Substitutions in a minibinder directed at a bacterial thioesterase domain

The target was a bacterial thioesterase domain-containing protein. Its binding site comprised neighbouring β-strands and an adjoining loop.

Target sequence: MTAGPEPNERVAEVRERVDASTFHRAFGMRLEHVAEGEVDLRLEAGPEHLNLMGTVHGGVLATLADSATGLAYRTVLEPGTTFTTIQLSLTYLTAGRAGRIVARGRVVKQGRRTGYAEADVVDGKGKLLARATALLAVTPEPQ

Starting binder, an 80-residue helical miniprotein: MNELTKFLLILAEIFLEQVFGPEKLRERLEELRGRPNPPFDEVEAFVYEVISKRDISEEQKGLRRMFVEEAREEYDEEQQ

Predicted starting complex, target first:
């Protein structure tokens, strides 16, 4: 047997987790892409996602980014570990409108006790609506 | 610029978001960013200073210091 990696069970776990998640379903988020260190979450923003001014609520973009960075990081977790997001930082760049929104979460740095991920939140035309960074603390799973 | 020094500058940017009255610290960040090769030790000390001035619990400051500690460990390994 070579020293190469075994199949990434974490990728399969993320797919199952999103499919079964009542939170993601209720919020309207669907998995569009998952691979090692990468998760794209899609939302079809409708009236329930808009603020009083008729644009996509900033909290909606934040929720997408938070979930995309966290799920991306879950694909690279070592066995027996978990994580907590200790800071999610967003910059809102352009107001979002009803329709397709995608958060593209990417793991940038994986340390022993720390993780750093980023997400771009884009609309259906690829326009950048928000950019996020996530700092994650990695800990042993509770027994 | 060393990649771990770049990462420390990213951390400084992120951590300044929760500092009240950050004007002097932000000016220092921009000065460090403007240098082509700031010393790792200088940027490291700056990030610890920024963490110390955040309005968060000591537990939460400790979690953020952990990022700097690991960057230092990786940097030291690169110098060997």
């Amino acid at each position: 047997m070579t020293a190469g990696p075994e199949p990434n069970e974490r990728v399969a776990e993320v797919r199952e987790r999103v499919d079964a998640s009542t939170f993601h379903r209720a919020f309207g988020m669907r998995l569009e892409h998952v691979a090692e260190g990468e998760v794209d979450l899609r939302l079809e923003a409708g009236p329930e996602h808009l603020n009083l001014m008729g644009t996509v609520h900033g909290g909606v973009l934040a929720t997408l980014a938070d979930s995309a960075t966290g799920l991306a990081y879950r694909t690279v977790l070592e066995p027996g570990t978990t994580f907590t997001t200790i800071q999610l930082s967003l910059t809102y760049l352009t107001a979002g409108r009803a329709g397709r929104i995608v958060a593209r979460g990417r793991v940038v740095k994986q340390g022993r006790r720390t993780g750093y991920a980023e997400a771009d939140v884009v609309d259906g035309k690829g326009k950048l609506l928000a950019r996020a960074t996530a700092l994650l603390a990695v800990t042993p799973e509770p027994q | 610029m060393n990649e771990l020094t770049k990462f420390l500058l990213i951390l400084a940017e992120i951590f300044l978001e929760q500092v009240f009255g950050p004007e002097k610290l932000r000016e220092r960040l921009e000065e460090l960013r403007g240098r082509p090769n700031p010393p790792f030790d200088e940027v490291e000390a700056f990030v610890y200073e920024v963490i110390s001035k955040r309005d968060i619990s000591e537990e939460q400051k400790g979690l953020r210091r952990m990022f700097v500690e690991e960057a230092r460990e990786e940097y030291d390994e690169e110098q060997q």

The target strands presented I86, Q87, S89, K109, T114, Y116, T133, L135 and A137, among others, and the loop carried G111, R112 and R113. The binder faced them mainly with helices 1 and 4. Below, residues numbered 80 or lower belong to the binder and higher numbers to the target. Every structure and binding outcome described here was computed, not measured. Each design was built on and compared with the reference, the best design up to that point, initially the starting binder.

Design 1. The substitutions were E to I at position 17, L to Q at 63 and E to I at 70. E17 had hydrogen-bonded to S89, L63 had rested against I86, and E70 had hydrogen-bonded to T114 and the backbone of R112 and R113. The set was predicted to impair binding, and no reliable pose emerged. Isoleucine side chains cannot form these hydrogen bonds, a possible cause.

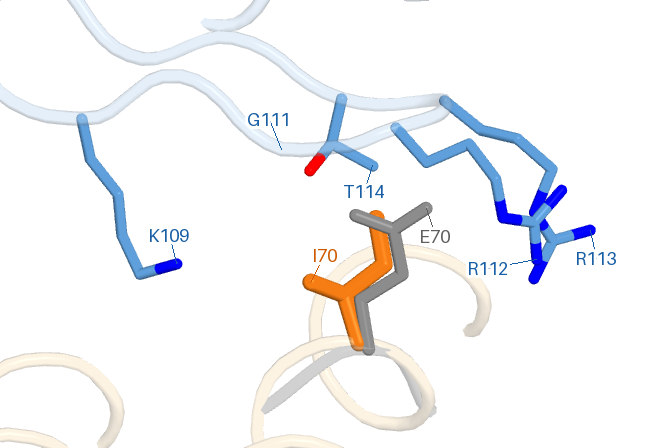
E to I at position 70, overlaid on the reference pose near target R112, R113 and T114, with the old side chain gray, the new one orange and target residues blue. Each close-up shows one of several predicted models, with close polar atoms joined by dashes; the text follows the consensus of the predictions, so the two can differ.

Design 2. L to Y at position 63, beside I86, was paired with E to Y at 70, the loop's hydrogen-bonding partner. Together they were predicted to diminish binding, again leaving the pose uncertain. Either ring may have been too bulky, and tyrosine lacks the negative charge that suits an arginine-bearing loop.

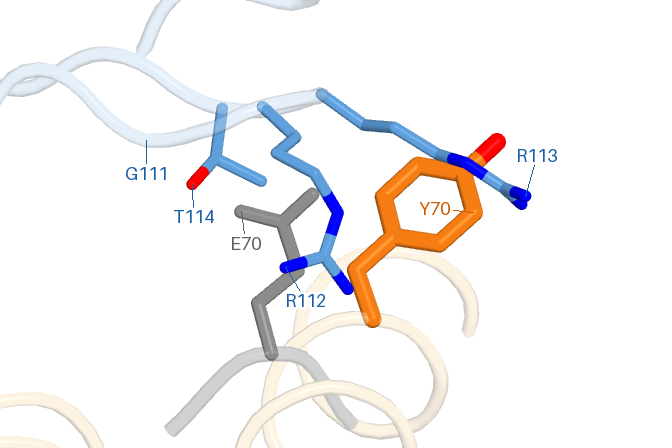
E to Y at position 70, with target G111, R112, R113 and T114.

Design 3. M to L at position 66 replaced a helix 4 residue lying against R113, T114 and A137. Predicted binding was essentially unchanged, and the reference stayed. Leucine touched only R113, suggesting that methionine's other contacts contributed little.

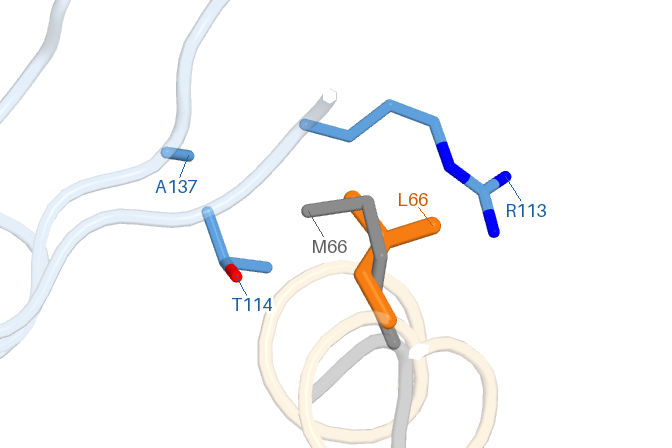
M to L at position 66, with target R113, T114 and A137.

Design 4. E to Q at position 17, the partner of S89, accompanied M to D at 66, next to R113, T114 and A137. This pair was predicted to improve binding and became the reference. D66 formed a salt bridge with R113, Q17 only grazed S89, and F67 exchanged contact with I86 for G115. Charge pairing plausibly helped, although neither substitution was tested alone.

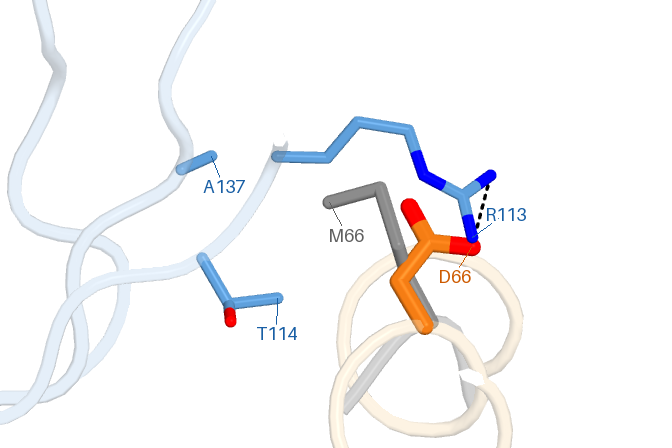
M to D at position 66, with target R113, T114 and A137.

Design 5. The substitutions were I to L at position 14, F to L at 67 and E to R at 70. I14 had contacted Q87, Y116, T133 and L135; F67 had covered T114, G115 and L135; and E70 had bonded to the loop, including a salt bridge with R113. The combination was predicted to impair binding severely, and no pose could be trusted. Arginine facing two target arginines was probably repelled, and the leucines may have fitted the strands less well.

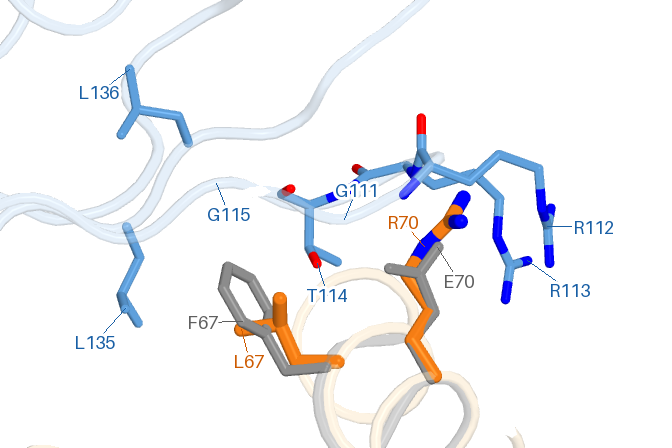
E to R at position 70 and F to L at 67, overlaid on the reference pose near target R112, R113, T114 and L135.

Design 6. R to M at position 54 altered a binder loop residue that had hydrogen-bonded to Q87. It was predicted to boost binding and was carried forward. M54 barely reached Q87, and D66 kept its salt bridge but no longer nestled against R113. These contacts did not explain the gain, though shedding positive charge may suit a basic site.

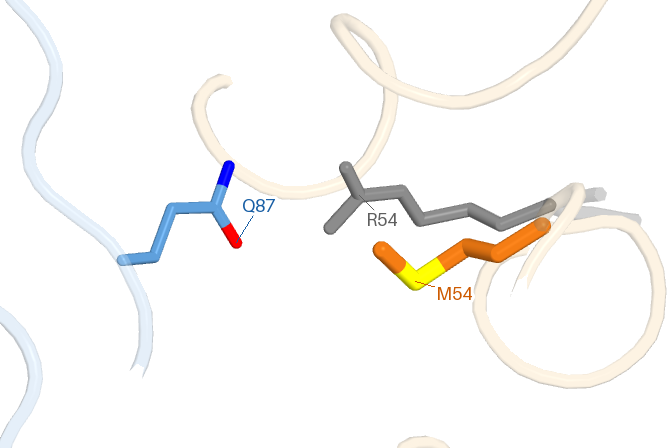
R to M at position 54, with target Q87.

Design 7. This design combined F to L at position 7, F to L at 15 and E to N at 74. F7 had lain against K109 and Y116, F15 against L135, and E74 had paired with K109. The changes were predicted to diminish binding. L7 kept both neighbours, but L15 only brushed Q87 and L135, and N74 had no steady partner. Smaller hydrophobic side chains and a lost salt bridge may have outweighed new contacts from L11 and F67 to Y116.

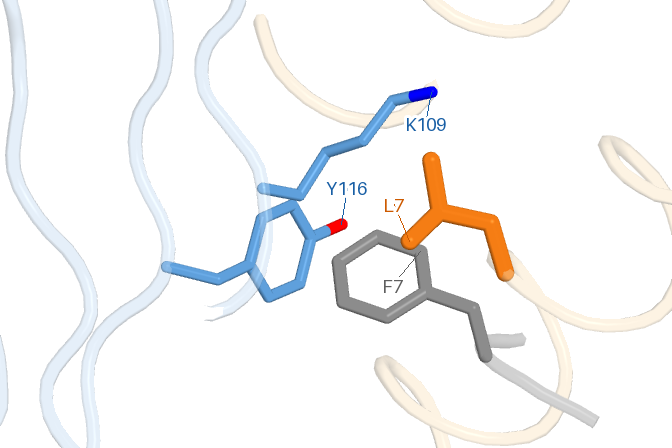
F to L at position 7, with target K109 and Y116.

Design 8. The substitutions were L to N at position 4, P to G at 22, M to Y at 54 and D to L at 66. L4 had grazed K109 and M54 had grazed Q87; P22 had no steady target contact, and D66 had paired with R113. The group was predicted to impair binding. Y54 hydrogen-bonded to Q87, but L66 merely leaned on R113, and Q17 lost the hydrogen bond to S89 that it made in the reference. Removing the acid at 66 was one likely cost.

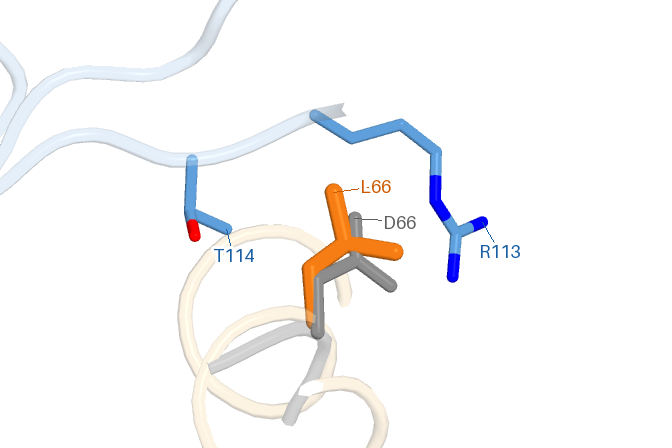
D to L at position 66, with target R113 and T114.

Design 9. L to Y at position 63, next to I86, was combined with D to A at 66 and E to N at 70, where both acids had engaged the loop. These were predicted to diminish binding sharply. Y63 reached A137 as well as I86, but A66 could not pair with R113, and N70 made only glancing contacts. Losing the loop's hydrogen bonds and two negative charges probably dominated.

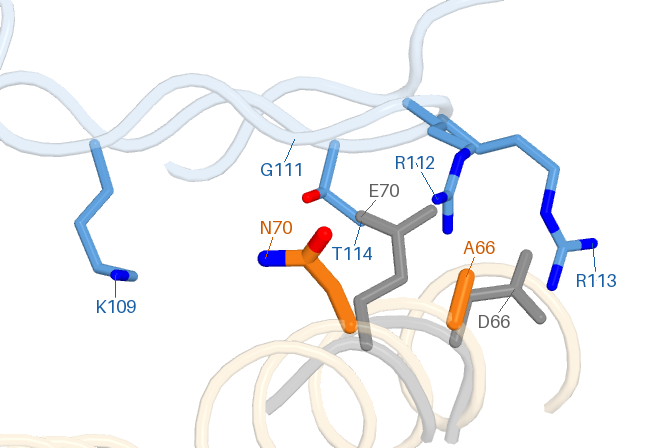
E to N at position 70 and D to A at 66, with target G111, R112, R113 and T114.

Design 10. The substitutions were L to N at position 4, F to I at 20, G to N at 21 and K to E at 24. Only L4 had touched the target, lightly, at K109. The set was predicted to improve binding and became the reference. N4 still grazed K109, the other three stayed clear of the target, and D66 settled against R113 again. The contacts offered little explanation; the binder's fold or more negative charge may have mattered.

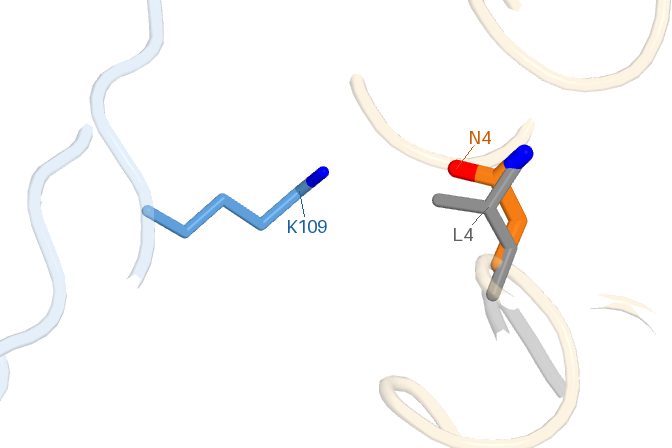
L to N at position 4, with target K109.

Design 11. Helix 4 received F to L at position 67, E to L at 69 and E to D at 70. F67 had covered T114, G115 and L135, both glutamates had paired with R113, and E70 had hydrogen-bonded along the loop. The result was predicted to impair binding. D70 retained bonds to R113 and T114 but missed the R112 backbone, L67 lost G115, and L69 scarcely touched R113. E73 gained a salt bridge to R113 while D66 lost its own. Shorter side chains at 67 and 70 may have loosened the fit.

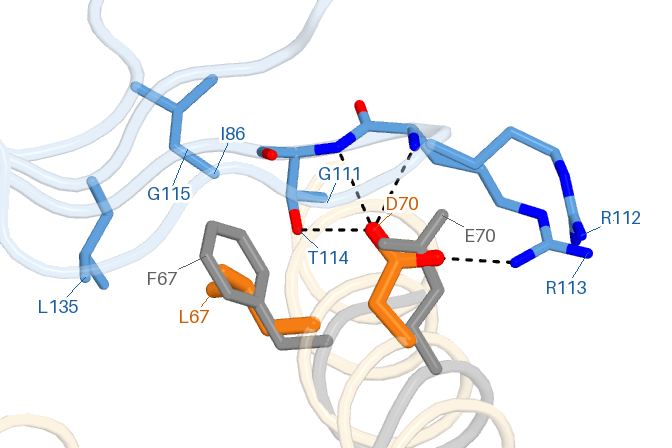
E to D at position 70 and F to L at 67, with target R112, R113, T114 and L135.

Design 12. The substitutions were L to F at position 11, F to I at 15, D to Q at 66 and F to W at 67. L11 had brushed L135, F15 and F67 had pressed against it, and D66 had paired with R113. They were predicted to diminish binding greatly, with no dependable pose. Larger rings may have crowded L135, while glutamine removed a complementary charge.

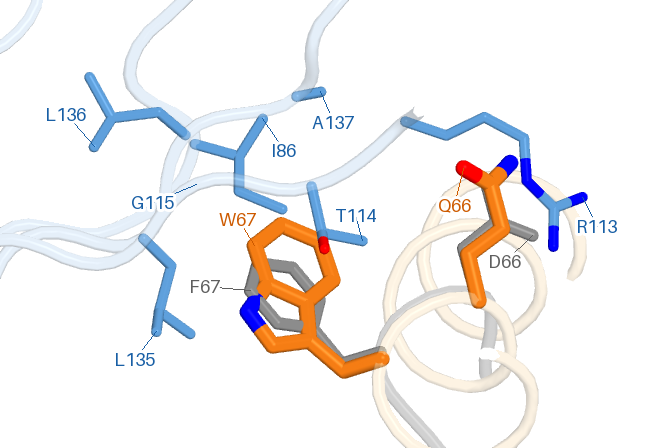
F to W at position 67 and D to Q at 66, with target R113, T114, G115 and L135.

Design 13. T to V at position 5 changed a helix 1 residue without steady target contact. It left predicted binding about level and was not retained. Valine, similar in size, likewise stayed off the interface.

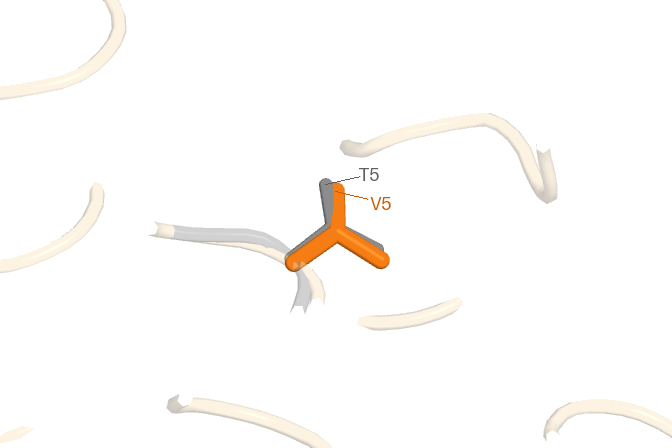
T to V at position 5, with no target residue close enough to draw.

Design 14. T to V at position 5 was joined by R to K at 28 and E to S at 49, in helices 2 and 3. None of the three had steadily touched the target. No appreciable change in binding was predicted, so the reference stood. The replacements also lay off the interface, which probably explained the tolerance.

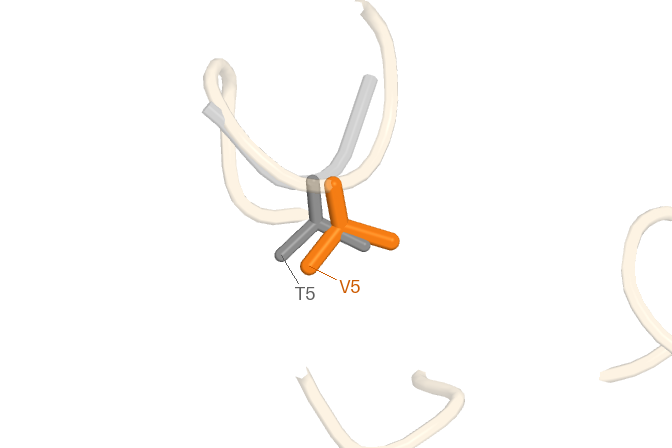
T to V at position 5, with no target residue within drawing range.

Design 15. The substitutions were F to W at position 46, E to S at 49 and E to W at 74. The first two sat in helix 3 without steady target contact, whereas E74 had paired with K109. The trio was predicted to boost binding and became the reference. W74 lay against K109 and G111, I10 reached Y116, and E70 gained a hydrogen bond to the T114 backbone while losing some contact with R112. A broad ring can cover lysine's hydrocarbon stem and the surface beside a glycine, making W74 a plausible contributor, though it was not isolated.

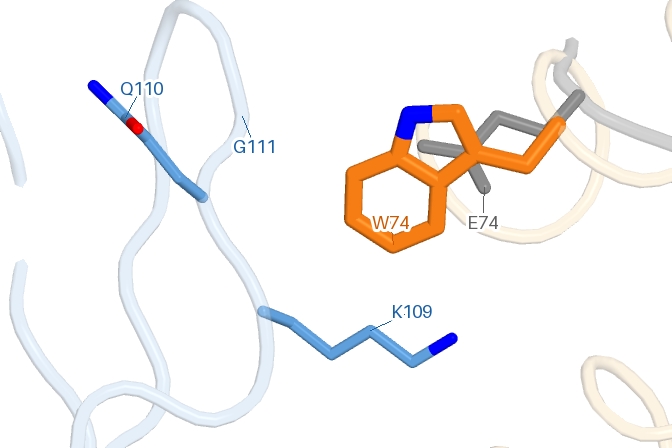
E to W at position 74, with target K109, Q110 and G111.

Design 16. This design carried L to Y at position 11, I to L at 14, R to V at 64 and E to P at 70. L11 had brushed L135, I14 had contacted Q87, T133 and L135, R64 had hydrogen-bonded to Q87 and the I86 backbone, and E70 had bonded along the loop. These changes were predicted to impair binding heavily, and the pose was unresolved. Valine and proline cannot make those side-chain bonds, and proline probably distorted helix 4.

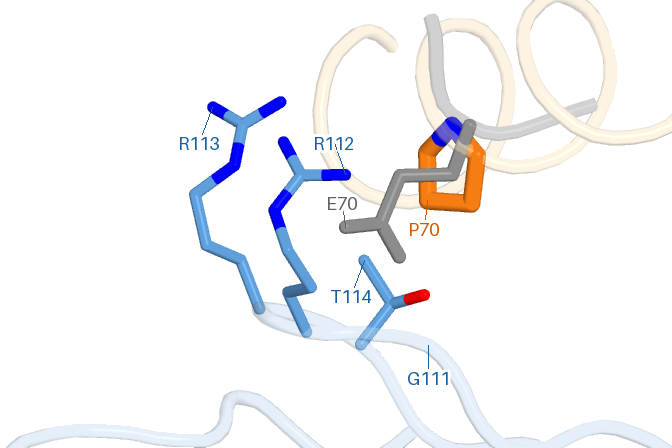
E to P at position 70, overlaid on the reference pose near target G111, R112, R113 and T114.

Design 17. The substitutions were F to Y at position 7, L to M at 11, I to A at 14 and R to I at 64. F7 had touched K109 and Y116, L11 had grazed L135, I14 had spanned Q87, T133 and L135, and R64 had bonded to I86 and Q87. Collectively they were predicted to diminish binding substantially. M11 met L135, but Y7 kept only Y116, A14 hardly reached Q87, and I64 had no steady contact. The binder's hold on the strand bearing Q87 appeared to have weakened.

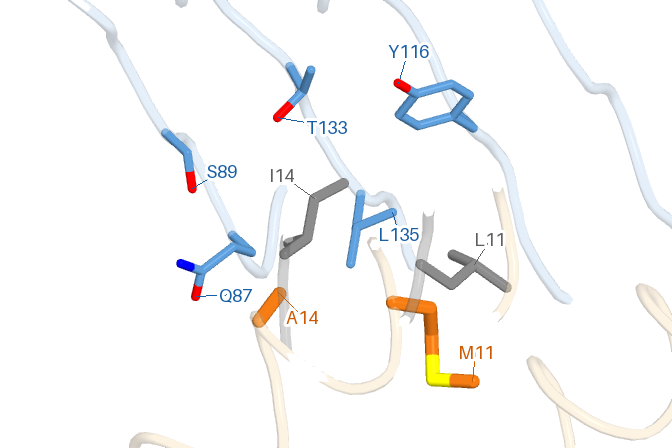
I to A at position 14 and L to M at 11, with target Q87, Y116, T133 and L135.

Design 18. I to A at position 14 and R to I at 64, both beside Q87, were combined with W to E at 74, which had covered K109 and G111. The set was predicted to impair binding markedly. A14 kept the backbone hydrogen bond to Q87 but lost isoleucine's other contacts, I64 only skimmed the strands, and E74 paired with K109. Because E74 had been tolerated in earlier references, the two substitutions shared with design 17 were the likelier main cause.

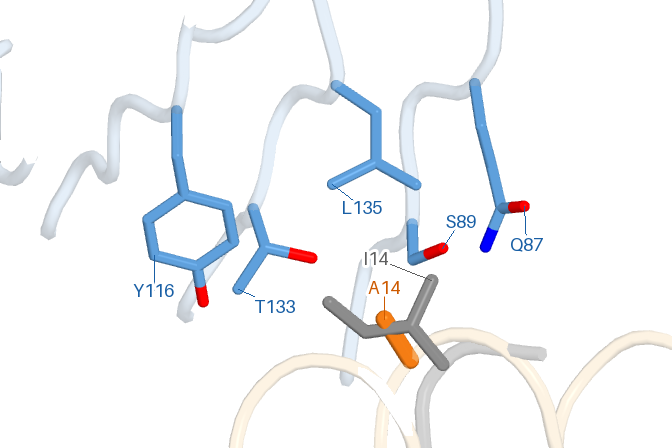
I to A at position 14, with target Q87, T133 and L135.

Design 15 was the best overall, accumulating the substitutions of designs 4, 6, 10 and 15. It had a confidently modelled interface and was predicted to bind far better than the starting binder.

Final sequence: MNENTKFLLILAEIFLQQVINPEELRERLEELRGRPNPPFDEVEAWVYSVISKMDISEEQKGLRRDFVEEAREWYDEEQQ

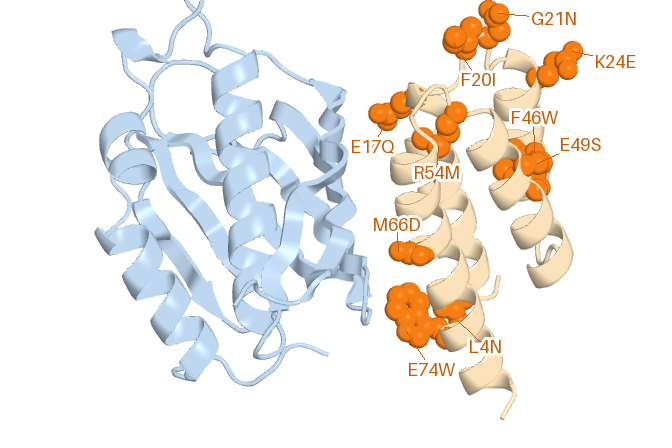
The final complex, with the target pale blue, the binder pale orange and side chains that differ from the start as orange spheres.

The predictions favored acidic side chains facing the target's basic loop: E70 bonding to the backbone of R112 through T114, D66 and E69 pairing with R113, and E73 with R112. Over the strands they favored hydrophobic cover, with I14, F15 and F67 around L135, F7 and I10 on Y116, L63 on I86, and W74 on K109 and G111. Polar contacts came from R64, at I86 and Q87, and Q17, at S89, while methionine was preferred to arginine at 54. The predictions argued against replacing E70, even with aspartate, resizing F67, or giving up I14 and R64 together. Those substitutions were always made in combination, so their individual costs remained uncertain.